Side-chain changes in a minibinder against CbpM

The target was the chaperone modulatory protein CbpM from Gammaproteobacteria: MTEALFSISFKELCQVEGIESELIVEIVEYGIVTPLDKNTDARPYDQWLFDTGTIHWIKKALRLRQDLEIDWLAIAFVIDLMRQKETLQKENELYRRQLKRFTKINPASD

The starting design was a minibinder of 90 residues: SPTWQEKLRRLEREADRLERAARRYFDARDRGAPPGELERIFDDLRRAISDLARAVLPARRIDEPQGRGMYAEIEQLLREIMDYVERGLN

Predicted starting complex, target first:
């Protein structure tokens, strides 16, 4: 599937989503999310780009910080577990669709 | 320094502590406990999350194949516990 990937800049996150710049920097530094720019030198954070799907995880990290008042290390751990759960659920959906397709094509396979 | 078995036992103990802390908090909230009691119990829950996260660090570095396999099973349990905690807080 060749859908165009949309990106959002660090500046857009601050301006449009209303997220404080220092919080975004910390979320990246703790490895909660990773900017898209793979071929750049150590760029100033105002040049970072993020996949738009990453906004979801940034907002979750901020909500956890607000609700639980725990440090970024613990938040990174929690976010990592949430991502793993989401990935497993998507893989399960894909497997179910593939099995259903094989059953439809070959309903009486060997 | 601790063995990979000791690292995993610590991780399991912290996971159990977190689950118990979460149940205590939700039970107290559901019965309408006074705000001061809820605050103390929530502090315990918060600390349990932080302690668990720190116990994960050495467990993630286990190189032994059996230990890696056991860690993966415990991580599944951790996902379930944290999902329970998150749902209860919302």
């Amino acid at each position: 599937m060749t859908e165009a990937l949309f990106s959002i800049s660090f500046k857009e996150l601050c301006q449009v989503e209303g997220i404080e710049s220092e919080l975004i920097v910390e979320i990246v530094e703790y490895g909660i999310v990773t900017p898209l720019d793979k071929n750049t030198d150590a760029r100033p954070y105002d040049q970072w780009l993020f996949d738009t799907g990453t906004i979801h995880w940034i907002k979750k990290a901020l909500r956890l910080r607000q609700d639980l008042e725990i440090d970024w290390l613990a938040i990174a751990f929690v976010i990592d577990l949430m991502r793993q759960k989401e990935t497993l659920q998507k893989e399960n959906e894909l497997y179910r669709r593939q099995l259903k397709r094989f059953t439809k094509i070959n309903p009486a396979s060997d | 320094s601790p063995t990979w078995q000791e690292k995993l036992r610590r991780l399991e103990r912290e996971a159990d502590r977190l689950e118990r802390a979460a149940r205590r908090y939700f039970d107290a909230r559901d019965r309408g406990a006074p705000p001061g009691e809820l605050e103390r119990i929530f502090d315990d829950l918060r600390r349990a999350i932080s302690d668990l996260a720190r116990a994960v660090l050495p467990a993630r570095r286990i190189d032994e194949p059996q230990g890696r396999g056991m860690y993966a099973e415990i991580e599944q349990l951790l996902r379930e516990i944290m999902d329970y905690v998150e749902r209860g807080l919302n």

Nothing was tested at the bench; all structures and effects on binding were computed.

The site on CbpM was mostly helical, with a hydrophobic stretch formed by Leu68, Ile70, Leu73, Ala74, Phe77, Val78 and Leu81. Around it lay polar target residues, among them Asp67, Glu69, Asp80, Gln84 and Lys85. The binder met this surface with its second and third helices. Each mutant was made from, and compared with, the best design so far, which I will call the working design.

1. Leu89→Met was evaluated first, and this mutant was predicted to bind far more weakly than the starting design. Leu89, at the end of binder helix 3, had rested against the target's Leu68. With methionine, the binder could not be placed reliably. A branched leucine may have suited that spot better than a longer, more flexible chain.

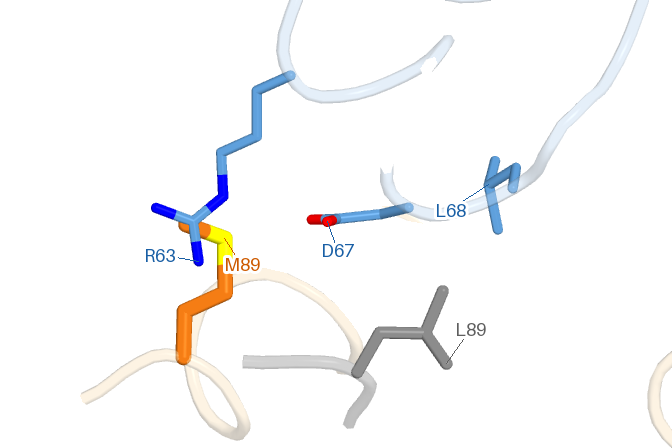
Leu89→Met laid onto the earlier design's pose, with the old side chain in gray, the new one in orange, and target residues Arg63, Asp67 and Leu68 in blue. Dashes in these pictures mark polar contacts in a single prediction; the text follows the consensus of the predictions, so the two can differ.

2. For Leu78→Phe, predicted affinity fell below that of the working design. The leucine in binder helix 3 had packed against the target's Phe77, and the mutant's position on the target was uncertain. Aromatic rings can pair well, but here there may have been too little room for another ring.

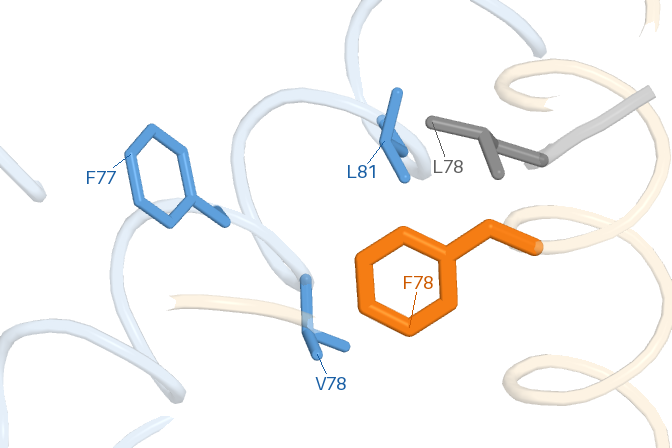
Leu78→Phe with target residues Phe77, Val78 and Leu81.

3. The Met70→Leu mutant was modelled as a much weaker binder than the working design. Met70, in binder helix 3, had made no lasting contact with the target, and the mutant gave no trustworthy complex. The contacts did not explain the loss, though an effect on the binder's own fold was possible.

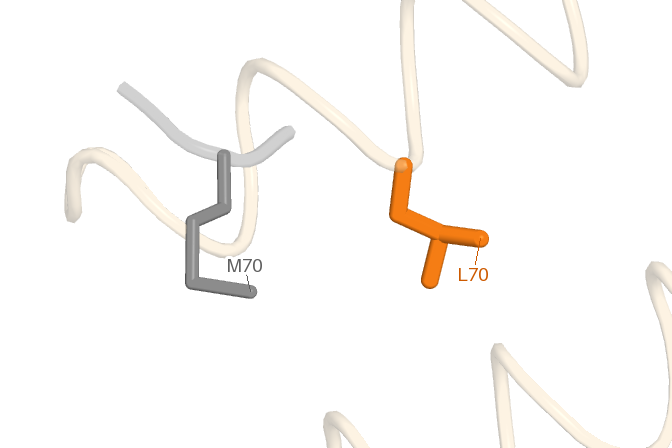
Met70→Leu laid onto the earlier design's pose, with no target residue near enough to draw.

4. With Ile41→Leu applied, predicted binding was enhanced. Neither side chain at this position in binder helix 2 touched the target consistently, so the interface offered no explanation. Leucine generally favors a helix more than the β-branched isoleucine does, which may have helped. This mutant became the working design.

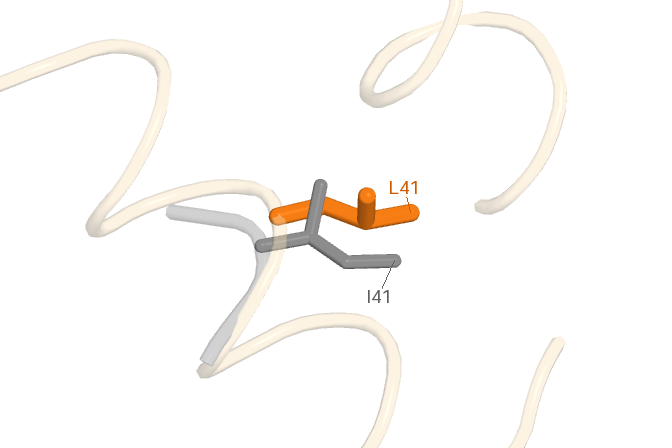
Ile41→Leu, with no target residue near enough to draw.

5. Ala53→Met was evaluated next and was predicted to bind far more weakly than the working design. The alanine's methyl group, on binder helix 2, had sat against the target's Ala74 and Phe77. Methionine left no dependable binding arrangement, plausibly because the helices approached too closely there to admit a long side chain.

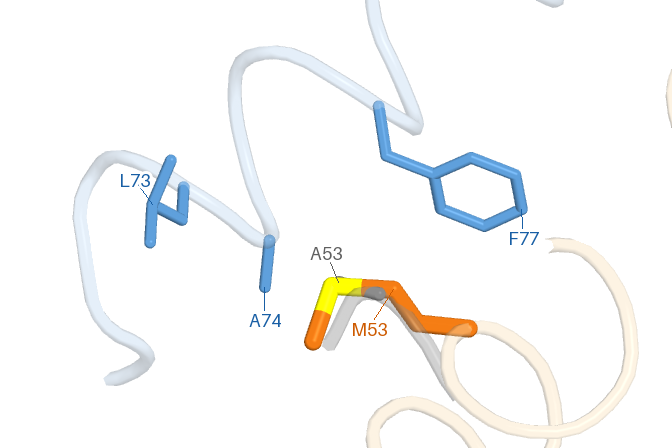
Ala53→Met with target residues Leu73, Ala74 and Phe77.

6. For Leu89→Trp, computed affinity dropped sharply. In the working design, this helix 3 leucine only grazed the target's Leu68, yet with tryptophan the binder's placement became unreliable. The large ring may not have fitted, although so light a contact hardly accounted for the size of the loss.

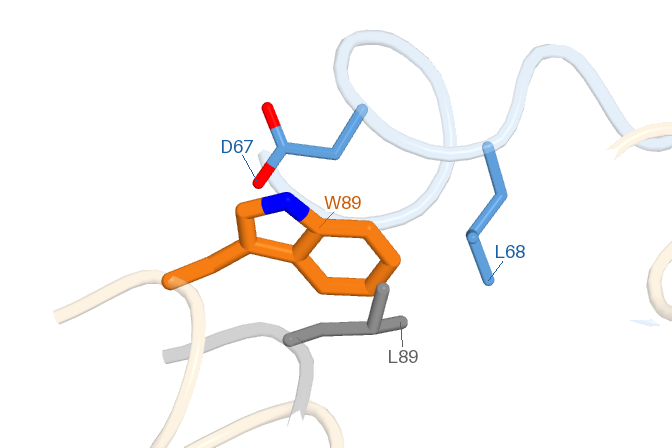
Leu89→Trp laid onto the earlier design's pose, with target residues Asp67 and Leu68.

7. The Arg79→Asn mutant was a far weaker binder than the working design in the prediction. From binder helix 3, arginine had lain along the target's Leu81 and Gln84 and hydrogen-bonded to that glutamine. Asparagine merely brushed both and lost the hydrogen bond. It was still polar, but apparently lacked the reach.

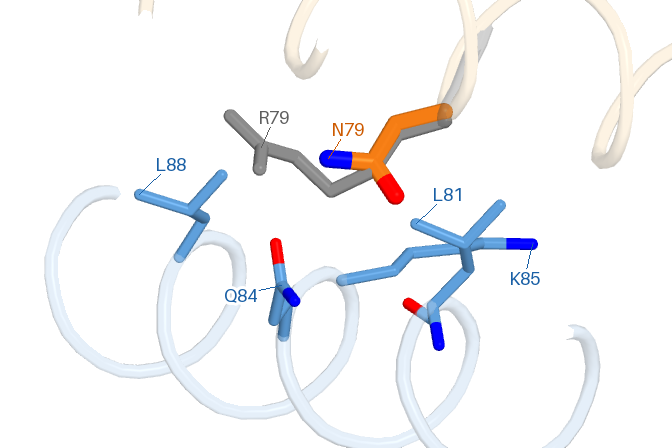
Arg79→Asn with target residues Leu81, Gln84, Lys85 and Leu88.

8. With Phe42→Trp in place, modelled binding was greatly reduced. The phenylalanine on binder helix 2 had packed against the target's Leu68, whereas the mutant yielded no convincing complex. Being aromatic was evidently not enough, and the bulkier indole may have been the wrong shape for this contact.

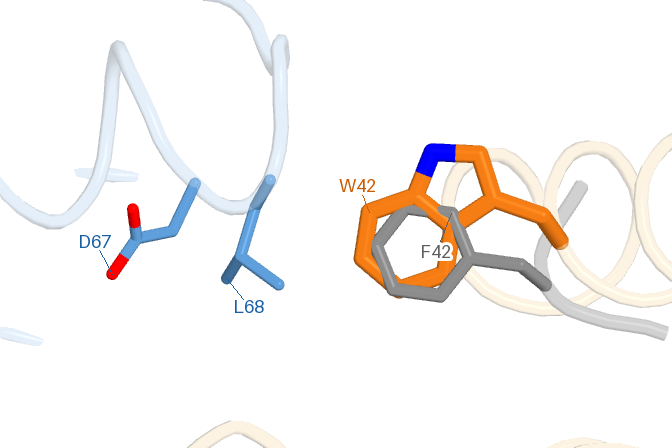
Phe42→Trp with target residues Asp67 and Leu68.

9. When Glu75→Gln was evaluated, it was predicted to bind more strongly than the working design. The glutamate on binder helix 3 had hydrogen-bonded to the target's Gln84 while sitting near the target's Asp80, another negative charge. Glutamine kept the bond and presumably relieved the repulsion. The gain came even though binder Ile49 lost its packing with target Leu68, and binder Arg60 its salt bridge to target Asp80. The change was carried forward alongside Leu41.

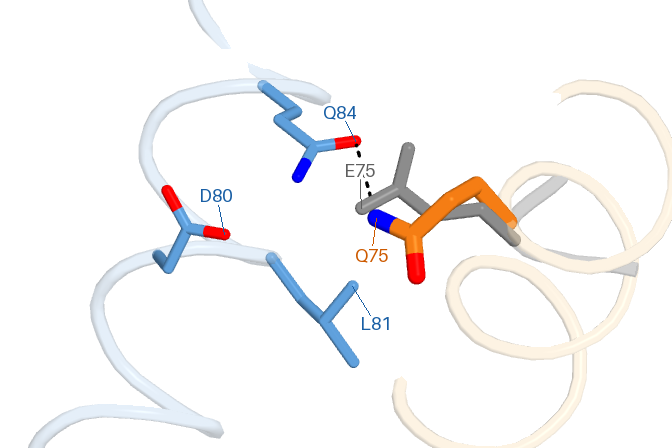
Glu75→Gln with target residues Asp80, Leu81 and Gln84.

10. For Arg46→Ile, predicted affinity was greatly diminished. This arginine on binder helix 2 had stretched across the target's Leu68, Glu69 and Ile70, forming a salt bridge with Glu69. The mutant could not be positioned with any certainty. A short, uncharged isoleucine probably replaced neither the extended packing nor the charge pairing.

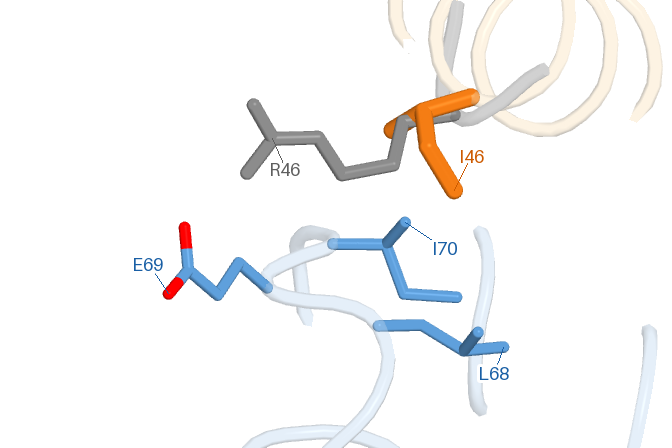
Arg46→Ile with target residues Leu68, Glu69 and Ile70.

11. The Phe42→Leu mutant was computed to be a much weaker binder than the working design. Unlike phenylalanine, leucine held no steady contact with the target's Leu68, and renewed packing there by binder Ile49 did not compensate. Taken with the tryptophan result, this suggested that size and shape mattered beyond simple hydrophobicity.

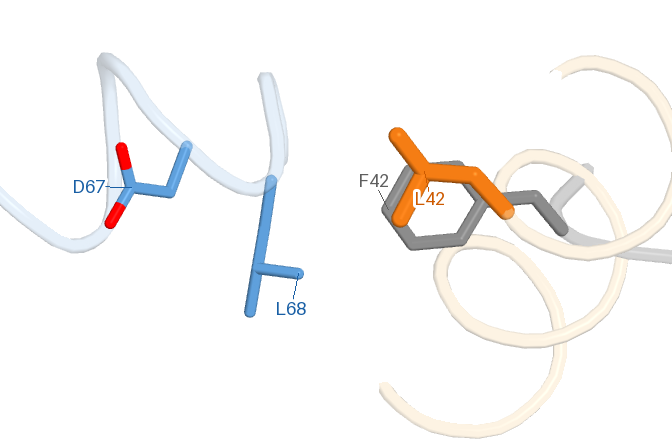
Phe42→Leu with target residues Asp67 and Leu68.

12. With Arg79→Leu applied, binding was expected to be reduced. In the working design, the arginine lay against the target's Leu81, Gln84, Lys85 and Leu88 and hydrogen-bonded to Gln84. Leucine kept only the packing on Leu81. It seemed to mimic part of arginine's hydrocarbon stem, which may be why it cost less than asparagine had.

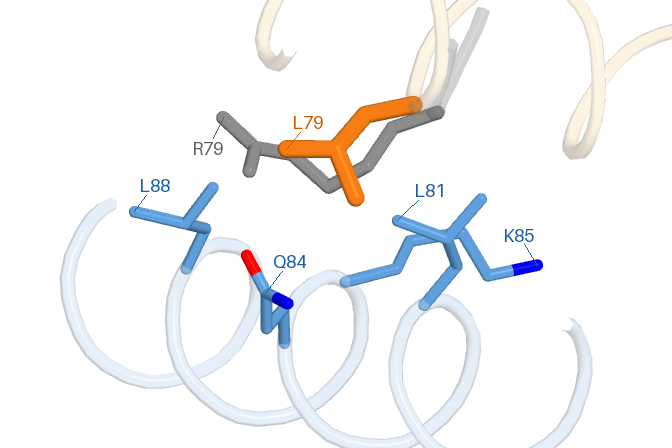
Arg79→Leu with target residues Leu81, Gln84, Lys85 and Leu88.

13. Val56→Asn was evaluated, and this mutant was predicted to bind more strongly than the working design. Both valine and asparagine, on binder helix 2, rested against the target's Phe77, so the contacts did not reveal the reason. An amide can lie favorably against an aromatic ring, but that remained a conjecture. Asn56 joined Leu41 and Gln75 in the working design.

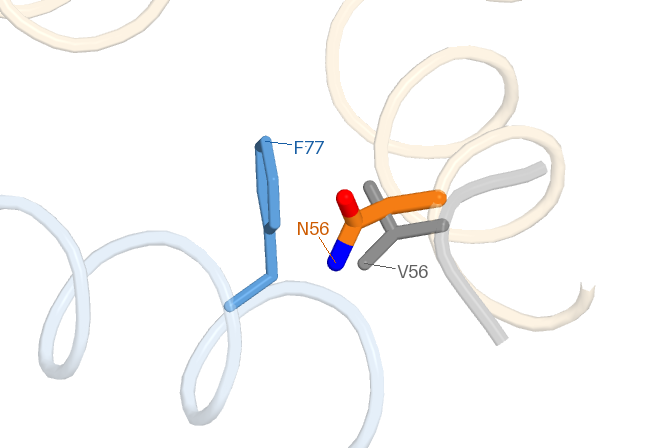
Val56→Asn with target residue Phe77.

14. For Phe42→Arg, modelled affinity declined from that of the working design. Packing on the target's Leu68 gave way to a hydrogen bond with the backbone of its Asp67, while binder Leu89 settled against target Leu68. These contacts may have softened the loss relative to tryptophan and leucine, but they apparently could not replace the phenyl ring.

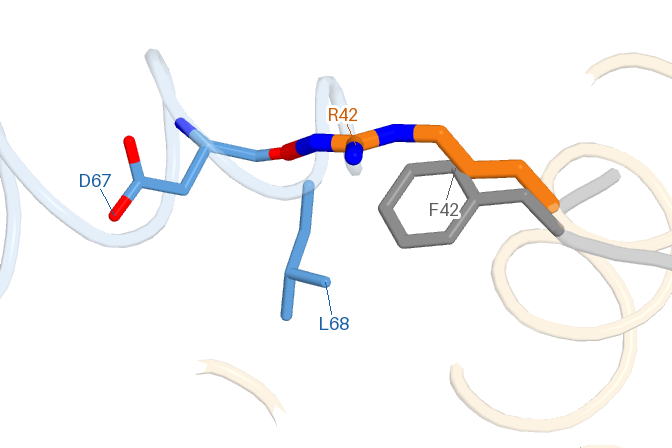
Phe42→Arg with target residues Asp67 and Leu68.

15. The Ala53→Leu mutant was predicted to be a far weaker binder than the working design. Leucine kept alanine's contacts with the target's Ala74 and Phe77 and also reached its Leu73. Elsewhere, binder Ile49 and Asp83 gained packing on target Leu68 and Lys85, respectively, and binder Glu86 formed a salt bridge to target Lys60. However, binder Leu57 came away from target Leu73, and binder Leu78 from target Phe77. As with methionine, extra bulk probably disturbed a close fit.

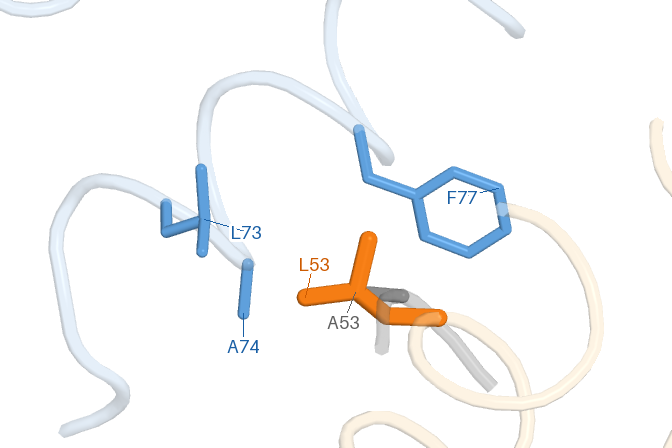
Ala53→Leu with target residues Leu73, Ala74 and Phe77.

16. With Leu89→Pro in place, computed binding was greatly reduced. The leucine's light touch on the target's Leu68 disappeared, and the binder shifted. Its Ile49, Arg61 and Tyr71 now met the target's Ile70, Gln84 and Leu81, respectively, while binder Leu78 left target Phe77 and Leu81, and binder Arg79 also left Leu81. Proline may have distorted the end of helix 3, although the losses with methionine and tryptophan suggested a preference for leucine itself.

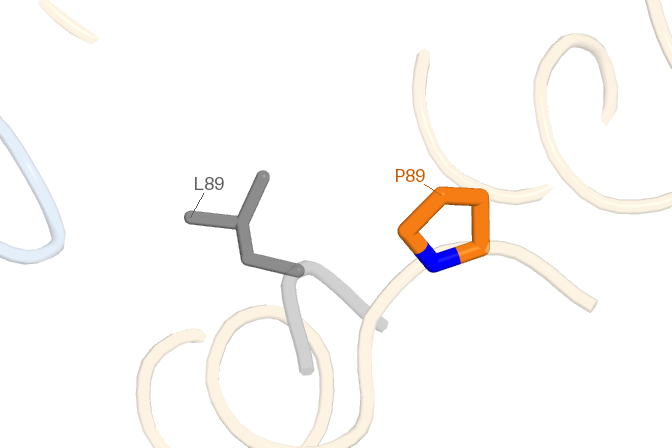
Leu89→Pro, with the old binder laid onto the new pose and no target residue near enough to draw.

17. Leu52→Val was evaluated and was predicted to bind about as strongly as the working design. From binder helix 2, valine met the target's Phe77 as leucine had, so the smaller hydrophobic side chain seemed sufficient. The change was not carried forward.

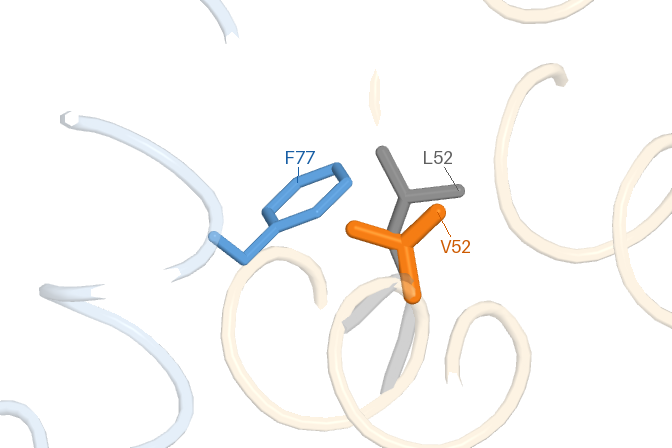
Leu52→Val with target residue Phe77.

The best design overall was mutant 13, which carried Ile41→Leu, Glu75→Gln and Val56→Asn and was predicted to bind far better than the starting design.

Its sequence was: SPTWQEKLRRLEREADRLERAARRYFDARDRGAPPGELERLFDDLRRAISDLARANLPARRIDEPQGRGMYAEIQQLLREIMDYVERGLN

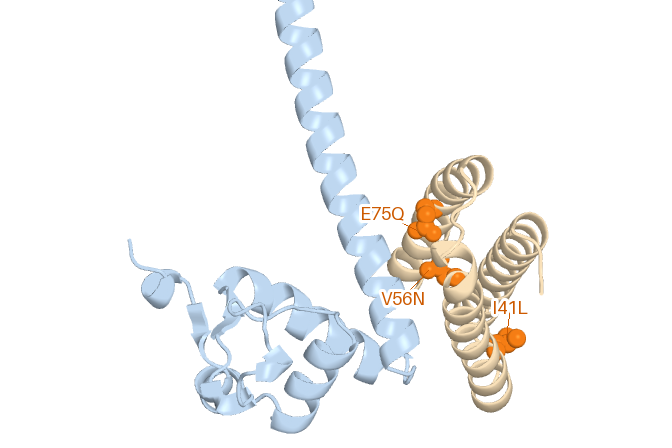
The whole final complex, with the target in pale blue, the binder in pale orange, and the side chains that differ from the start as orange spheres.

So what did this target want from a binder? On binder helix 2, the predictions favored a phenyl ring at position 42 against target Leu68, and a long, positive arginine at 46 across the target's Glu69 and Ile70 loop. They favored a small alanine at 53, close against target Ala74 and Phe77. Beside that same Phe77, binder position 52 accepted leucine or valine, and position 56 did better with asparagine than with valine.

On binder helix 3, the predictions favored leucine at 78 against target Phe77 and Leu81, arginine at 79 for its long packing surface and hydrogen bond to target Gln84, and a neutral glutamine at 75 bonding to that residue too. The binder's Leu57, Met82, Asp83 and Glu86 also lay in the final interface but were never varied. Binder Leu41, Met70 and Leu89 were preferred to the alternatives tried, despite little or no target contact.

The predictions argued against added bulk at binder positions 53 and 78, shorter side chains at 46 and 79, any of the tested substitutes for Phe42 or Leu89, and a negative charge at 75 facing the target's Asp80.